Student: What surface does this minibinder cover on its target, a bacterial PIN domain-containing protein?

The target sequence is: MKQKIYIETSVISYLVANTSKDLVIAAHQASTVDMWNQIDEFDVFISDMVIQESSRGDKKQSCDRLNKLKNIPALKIDDEAKKLAKALLDGKAIPEKCPEDALHISVAAINGIDVIITWNFKHINNPFTRKMIRTIIESKGIVCPEICSPEELIGENL

The starting binder is: SRPLSPEEKAELREIAAEMAEERAAAARRGITLPSPLESEAELERALNSSEAFADAIQEFASSGAFGTWSGPRGQEIFRRLLALTVRVFQADQQ

Computed backbone of the complex, before any changes:
């Protein structure tokens, strides 16, 4: 049975961006492409928030991002997702200035996603934030998704 | 920027008509659904300028207004609108 993965906006941004001259960023871009080439191994989801974020900014770059997303099922941001996102903000797992980051996590958790895929190390995919996210989500009786990078997701297949 | 092709215009007019039907149905239930092309003037601008079309859809999507279009038919209409936008923009790039 395929695992359900949720693709957060930063992954799509890395997927379509021009190759960086920064070697670390270029390596992350490459692993994002490698993960995308194996995407059929998973049941893949995005949300209305990913579409909204991906449509912003430079028109060519937004078009490239939306082209990657056009056939992926999008989860709705409903009242339960908003309520859980508020709990993440109130509990300070996610900065109050970044409610979109909280919404990605909450919509994935409410919909039974197995793994959230993201490059957002600053606000989502770091050890202390993951611990706080899990504590808050599980306190509400909800199974908490794992959170990892594209590189970590495909590491089992190396 | 360019006018939409005859095929693109036909598809946009079809999508706009379907959106108008859903908006009318929602209005009978007391629900106001937003649209990127609410007036005939807005639709005409979009038909005659690929840039105006793309700008209208980008604003609609980036604001999150499309999220009120719930249910299978509403989601299908929005997906068709996005797909047309991508095709129009890709044709401009060639």

Tutor: It covers a mostly helical face and adjoining loops, where nonpolar patches lie among charged residues. The binder meets it with helices 3 and 4 and the loop between them. All structures and binding outcomes here are computed predictions, not measurements.

Student: Is V86I likely to make the binder stickier toward the target?

Tutor: Yes, likely stickier. On helix 4, valine rests against target C63 and N67. Isoleucine keeps both and reaches target L66, so its extra carbon probably fills spare room. This mutant becomes the best design so far.

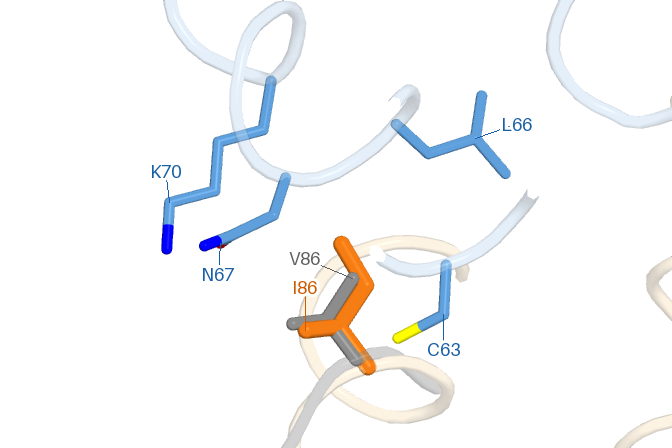
V86I beside target C63, L66, N67 and K70, with the old side chain gray, the new orange and target residues blue. Dashes in these pictures mark polar contacts in a single prediction; the text follows the consensus of the predictions, so the two can differ.

Student: Can L82N be regarded as beneficial for engaging the target?

Tutor: No, it is predicted to be highly detrimental. This helix 4 leucine only grazes target L66, yet the mutant has no reliable placement on the target. A polar side chain may disrupt nonpolar packing that supports the helix.

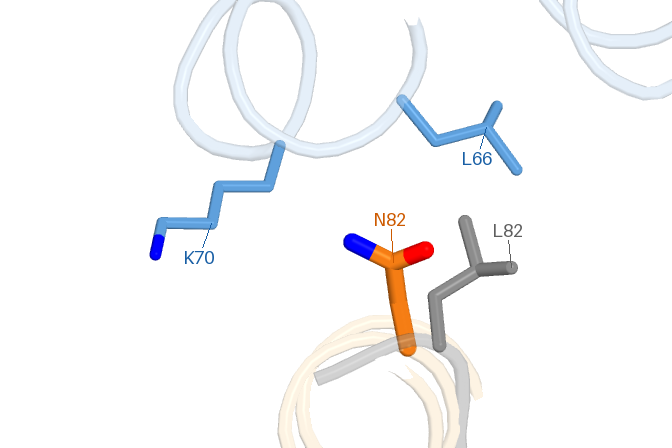
L82N overlaid on the earlier design's pose, near target L66 and K70.

Student: Does the mutant with G64Q and F66H enhance binding?

Tutor: No, predicted binding falls sharply. In the loop, glutamine brushes target Q52 as glycine does, and histidine keeps phenylalanine's target neighbors D48, I51 and Q52. However, binder S62 loses backbone hydrogen bonds to target Q52 and S55. Either edit could be responsible.

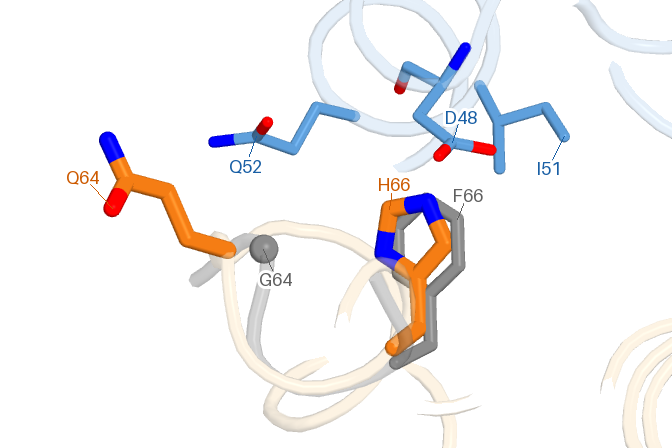
G64Q and F66H with target D48, I51 and Q52.

Student: Could you tell me whether F66Y improves affinity?

Tutor: No, predicted affinity drops steeply. Tyrosine adds hydrogen bonds to target D48 but stops packing against Q52, and binder S62 loses its bond to target S55. The new bonds may not repay the cost of stripping water from the hydroxyl.

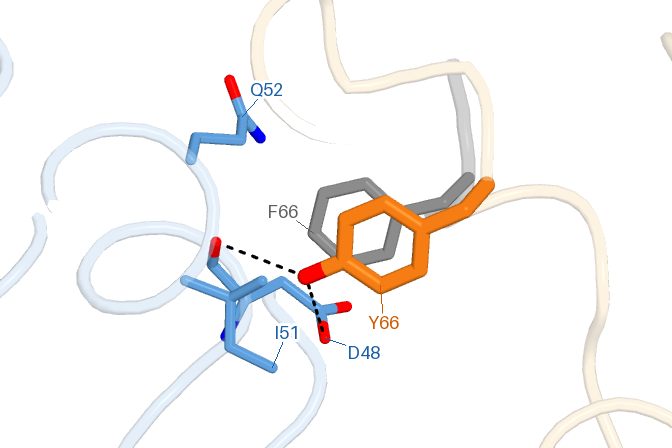
F66Y with target D48, I51 and Q52.

Student: Are R79Y and F89W together likely to make the binder stickier?

Tutor: No, likely far less sticky. In the best design so far, these helix 4 residues both make contact: R79 bonds to the backbone of target K70, and F89 lies against target K59, K60 and C63. The mutant cannot be placed with confidence, and the pair alone cannot tell us which edit is at fault.

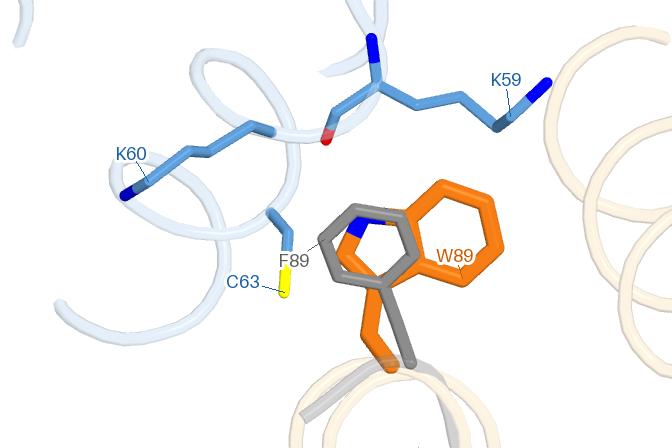
F89W overlaid on the earlier design's pose, near target K59, K60 and C63.

Student: Can I86Y be considered beneficial?

Tutor: No, it is modelled as detrimental. Tyrosine retains target C63 and N67 but gives up L66, and binder S62 loses contacts, despite gains elsewhere. The site seems to suit isoleucine better than either smaller valine or a long aromatic side chain.

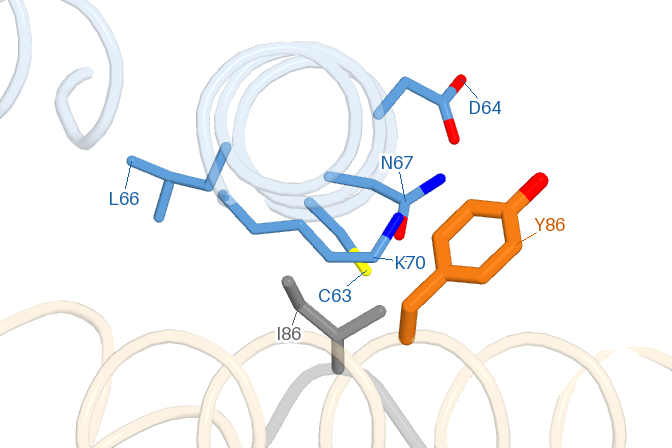
I86Y among target C63, D64, L66, N67 and K70.

Student: Does D55E enhance binding?

Tutor: No, it greatly reduces predicted binding. Both acids form a salt bridge from helix 3 to target K59, so the contacts don't explain the loss.

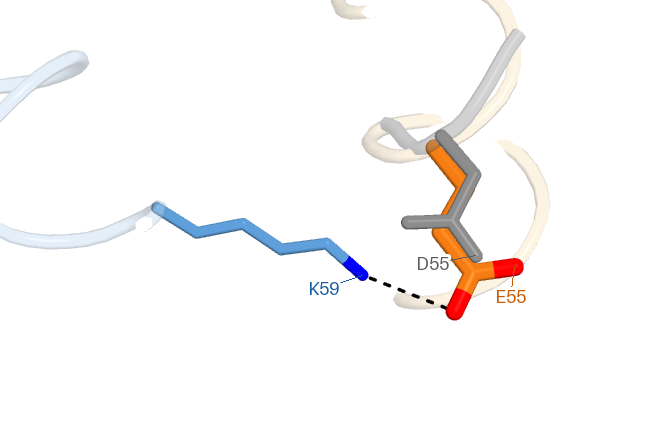
D55E beside target K59.

Student: Does F89W by itself improve affinity?

Tutor: No, computed affinity is about steady, so F89 stays. Tryptophan covers the same target residues, K59, K60 and C63. That suggests the earlier pair suffers from R79Y, alone or in combination.

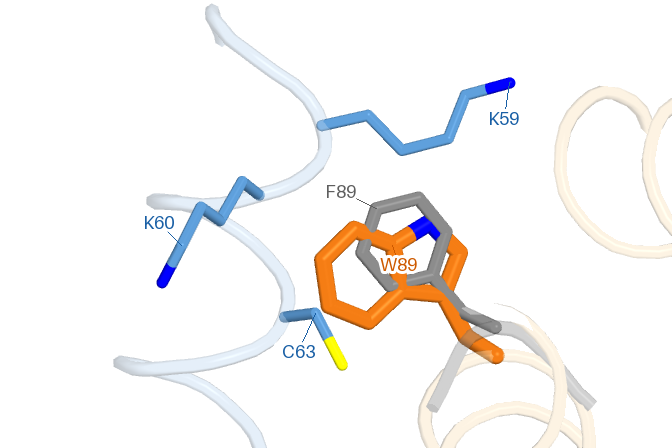
F89W with target K59, K60 and C63.

Student: Are A61I and F89M likely to make the binder stickier?

Tutor: Yes, likely much stickier. On helix 3, alanine hardly reaches target Q52 and S55, whereas isoleucine packs against I51 and S55. Methionine keeps target K59 and C63 but lets go of K60. Binder L82 also settles against target L66 and K70, though binder S62 and I86 shed some packing. The surfaces may fit more closely overall, but neither edit can take sole credit. Both are carried forward alongside V86I.

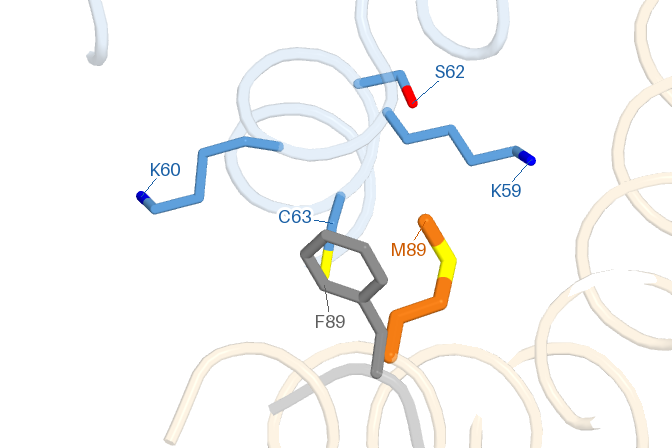
F89M near target K59, K60 and C63.

Student: Can Q58L be regarded as beneficial?

Tutor: Yes, it is predicted to be beneficial, and it joins the best design so far. Glutamine on helix 3 hydrogen-bonds to the backbone of target S55 and G57, while leucine only skims target S55, K59 and L66. Those contacts don't account for the gain; perhaps leucine is easier to bury or steadies the helix.

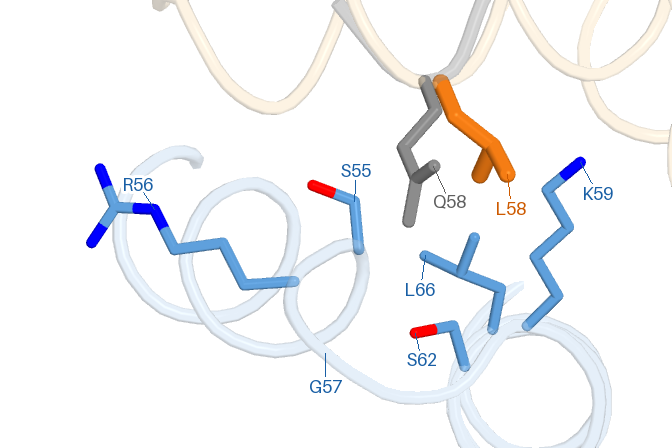
Q58L near target S55, G57, K59 and L66.

Student: Does the mutant with S62D and R79K enhance binding?

Tutor: No, predicted binding is essentially unaltered, and neither edit is kept. On helix 3, aspartate gains a salt bridge to target R56 but loses serine's backbone bonds to S55 and R56. Lysine gives up arginine's bonds to the backbone of target L69, K70 and I72. The effects might cancel, or both might be small.

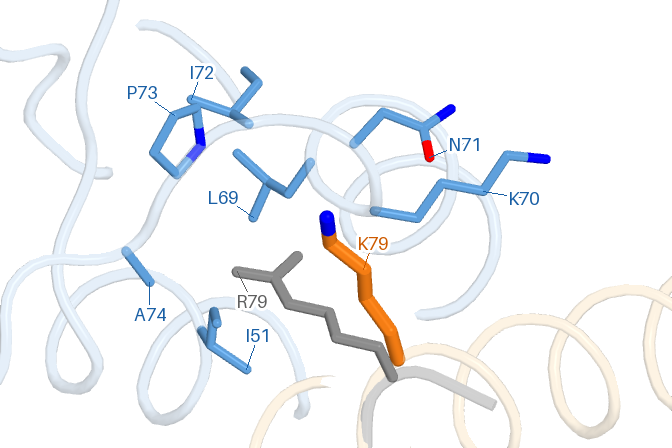
R79K near target L69, K70 and I72.

Student: Can you tell me whether E51Y improves affinity?

Tutor: No, expected affinity holds about steady, so E51 stays. This helix 3 glutamate forms a salt bridge with target K59, while tyrosine finds no lasting partner. The bridge appears dispensable, perhaps because binder D55 also pairs with that lysine.

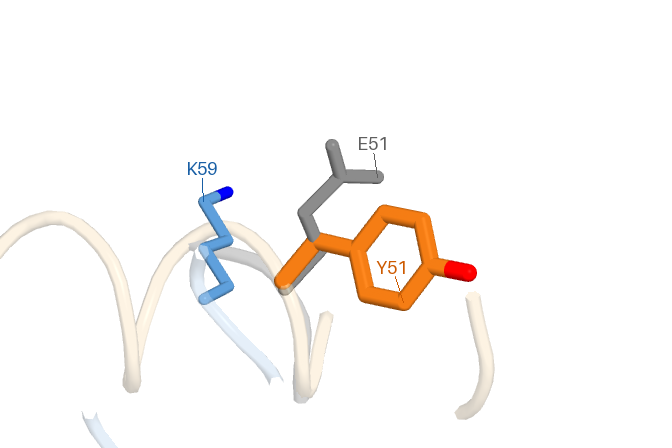
E51Y with target K59.

Student: Is G64K likely to make the binder stickier?

Tutor: No, likely far less sticky. Glycine lightly touches target Q52, whereas lysine makes no stable contact. Nearby backbone bonds rearrange, and binder F66 loses its packing on target Q52. Both mutants replacing this glycine fare badly, suggesting that the loop needs its backbone freedom.

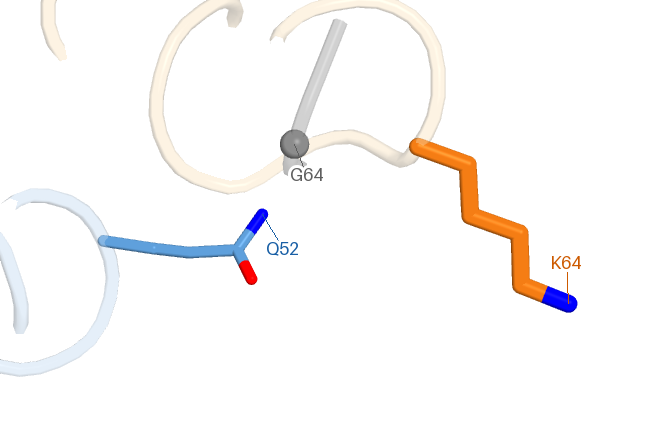
G64K with target Q52.

Student: Can R79S be considered beneficial?

Tutor: No, it is predicted to be inconsequential and is not kept. Serine loses arginine's bonds to the backbone of target L69, K70 and I72, with no steady replacement. As the lysine mutant also suggests, those bonds seem to add little. Any harm from tyrosine here would more plausibly come from its bulky ring.

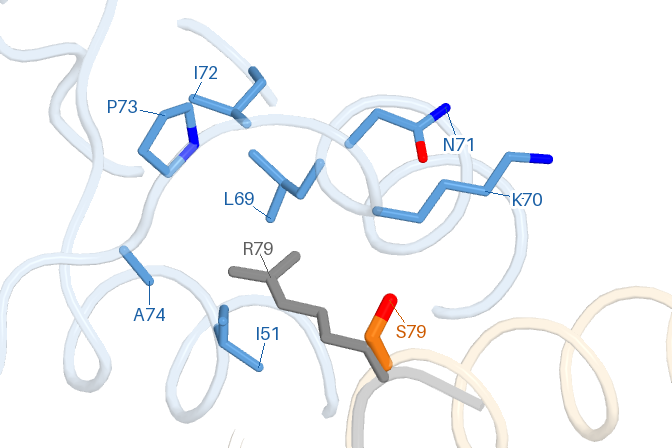
R79S near target L69, K70 and I72.

Student: Does F66Y combined with Q90F improve affinity?

Tutor: No, modelled affinity drops a long way. Tyrosine again adds bonds to target D48, this time keeping phenylalanine's packing partners. On helix 4, F90 lies against target C63 and N67, which glutamine scarcely meets, but binder S62, R79 and L82 each lose contact. F66Y is the likelier cause given its result alone; the effect of Q90F remains unknown.

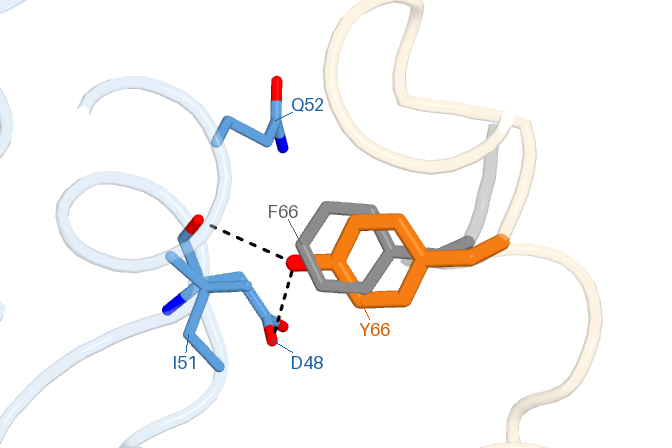
F66Y beside target D48, I51 and Q52.

Student: Which design ranks highest overall?

Tutor: The one carrying Q58L, A61I, V86I and F89M. Its predicted binding is far better than the starting binder's, and its interface is modelled with confidence.

Its sequence is: SRPLSPEEKAELREIAAEMAEERAAAARRGITLPSPLESEAELERALNSSEAFADAILEFISSGAFGTWSGPRGQEIFRRLLALTIRVMQADQQ

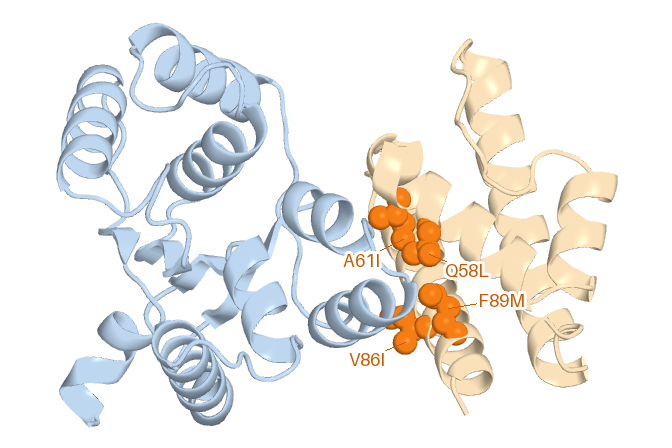
The final complex, with the target pale blue, the binder pale orange and side chains that differ from the start as orange spheres.

Student: So what does this target want from a binder?

Tutor: The predictions favor medium-sized nonpolar side chains along the helices: binder I61 against target I51 and S55, binder L82 and I86 around target L66 and K70, and binder M89 against target K59 and C63. The support for I61 and M89 is joint. Leucine is also preferred to glutamine at binder position 58.

They favor keeping binder F66, which shares target I51 with binder F78, along with G64 in the loop and the short acid D55 facing target K59. Binder S62 supplies backbone hydrogen bonds, while the polar contacts of binder E51 and R79 appear optional.

On the binder, they argue against asparagine at 82, tyrosine at 66 or 86, glutamate at 55, long side chains at 64 and possibly tyrosine at 79. Overall, they favor close nonpolar fit and an undisturbed loop over extra hydrogen bonds.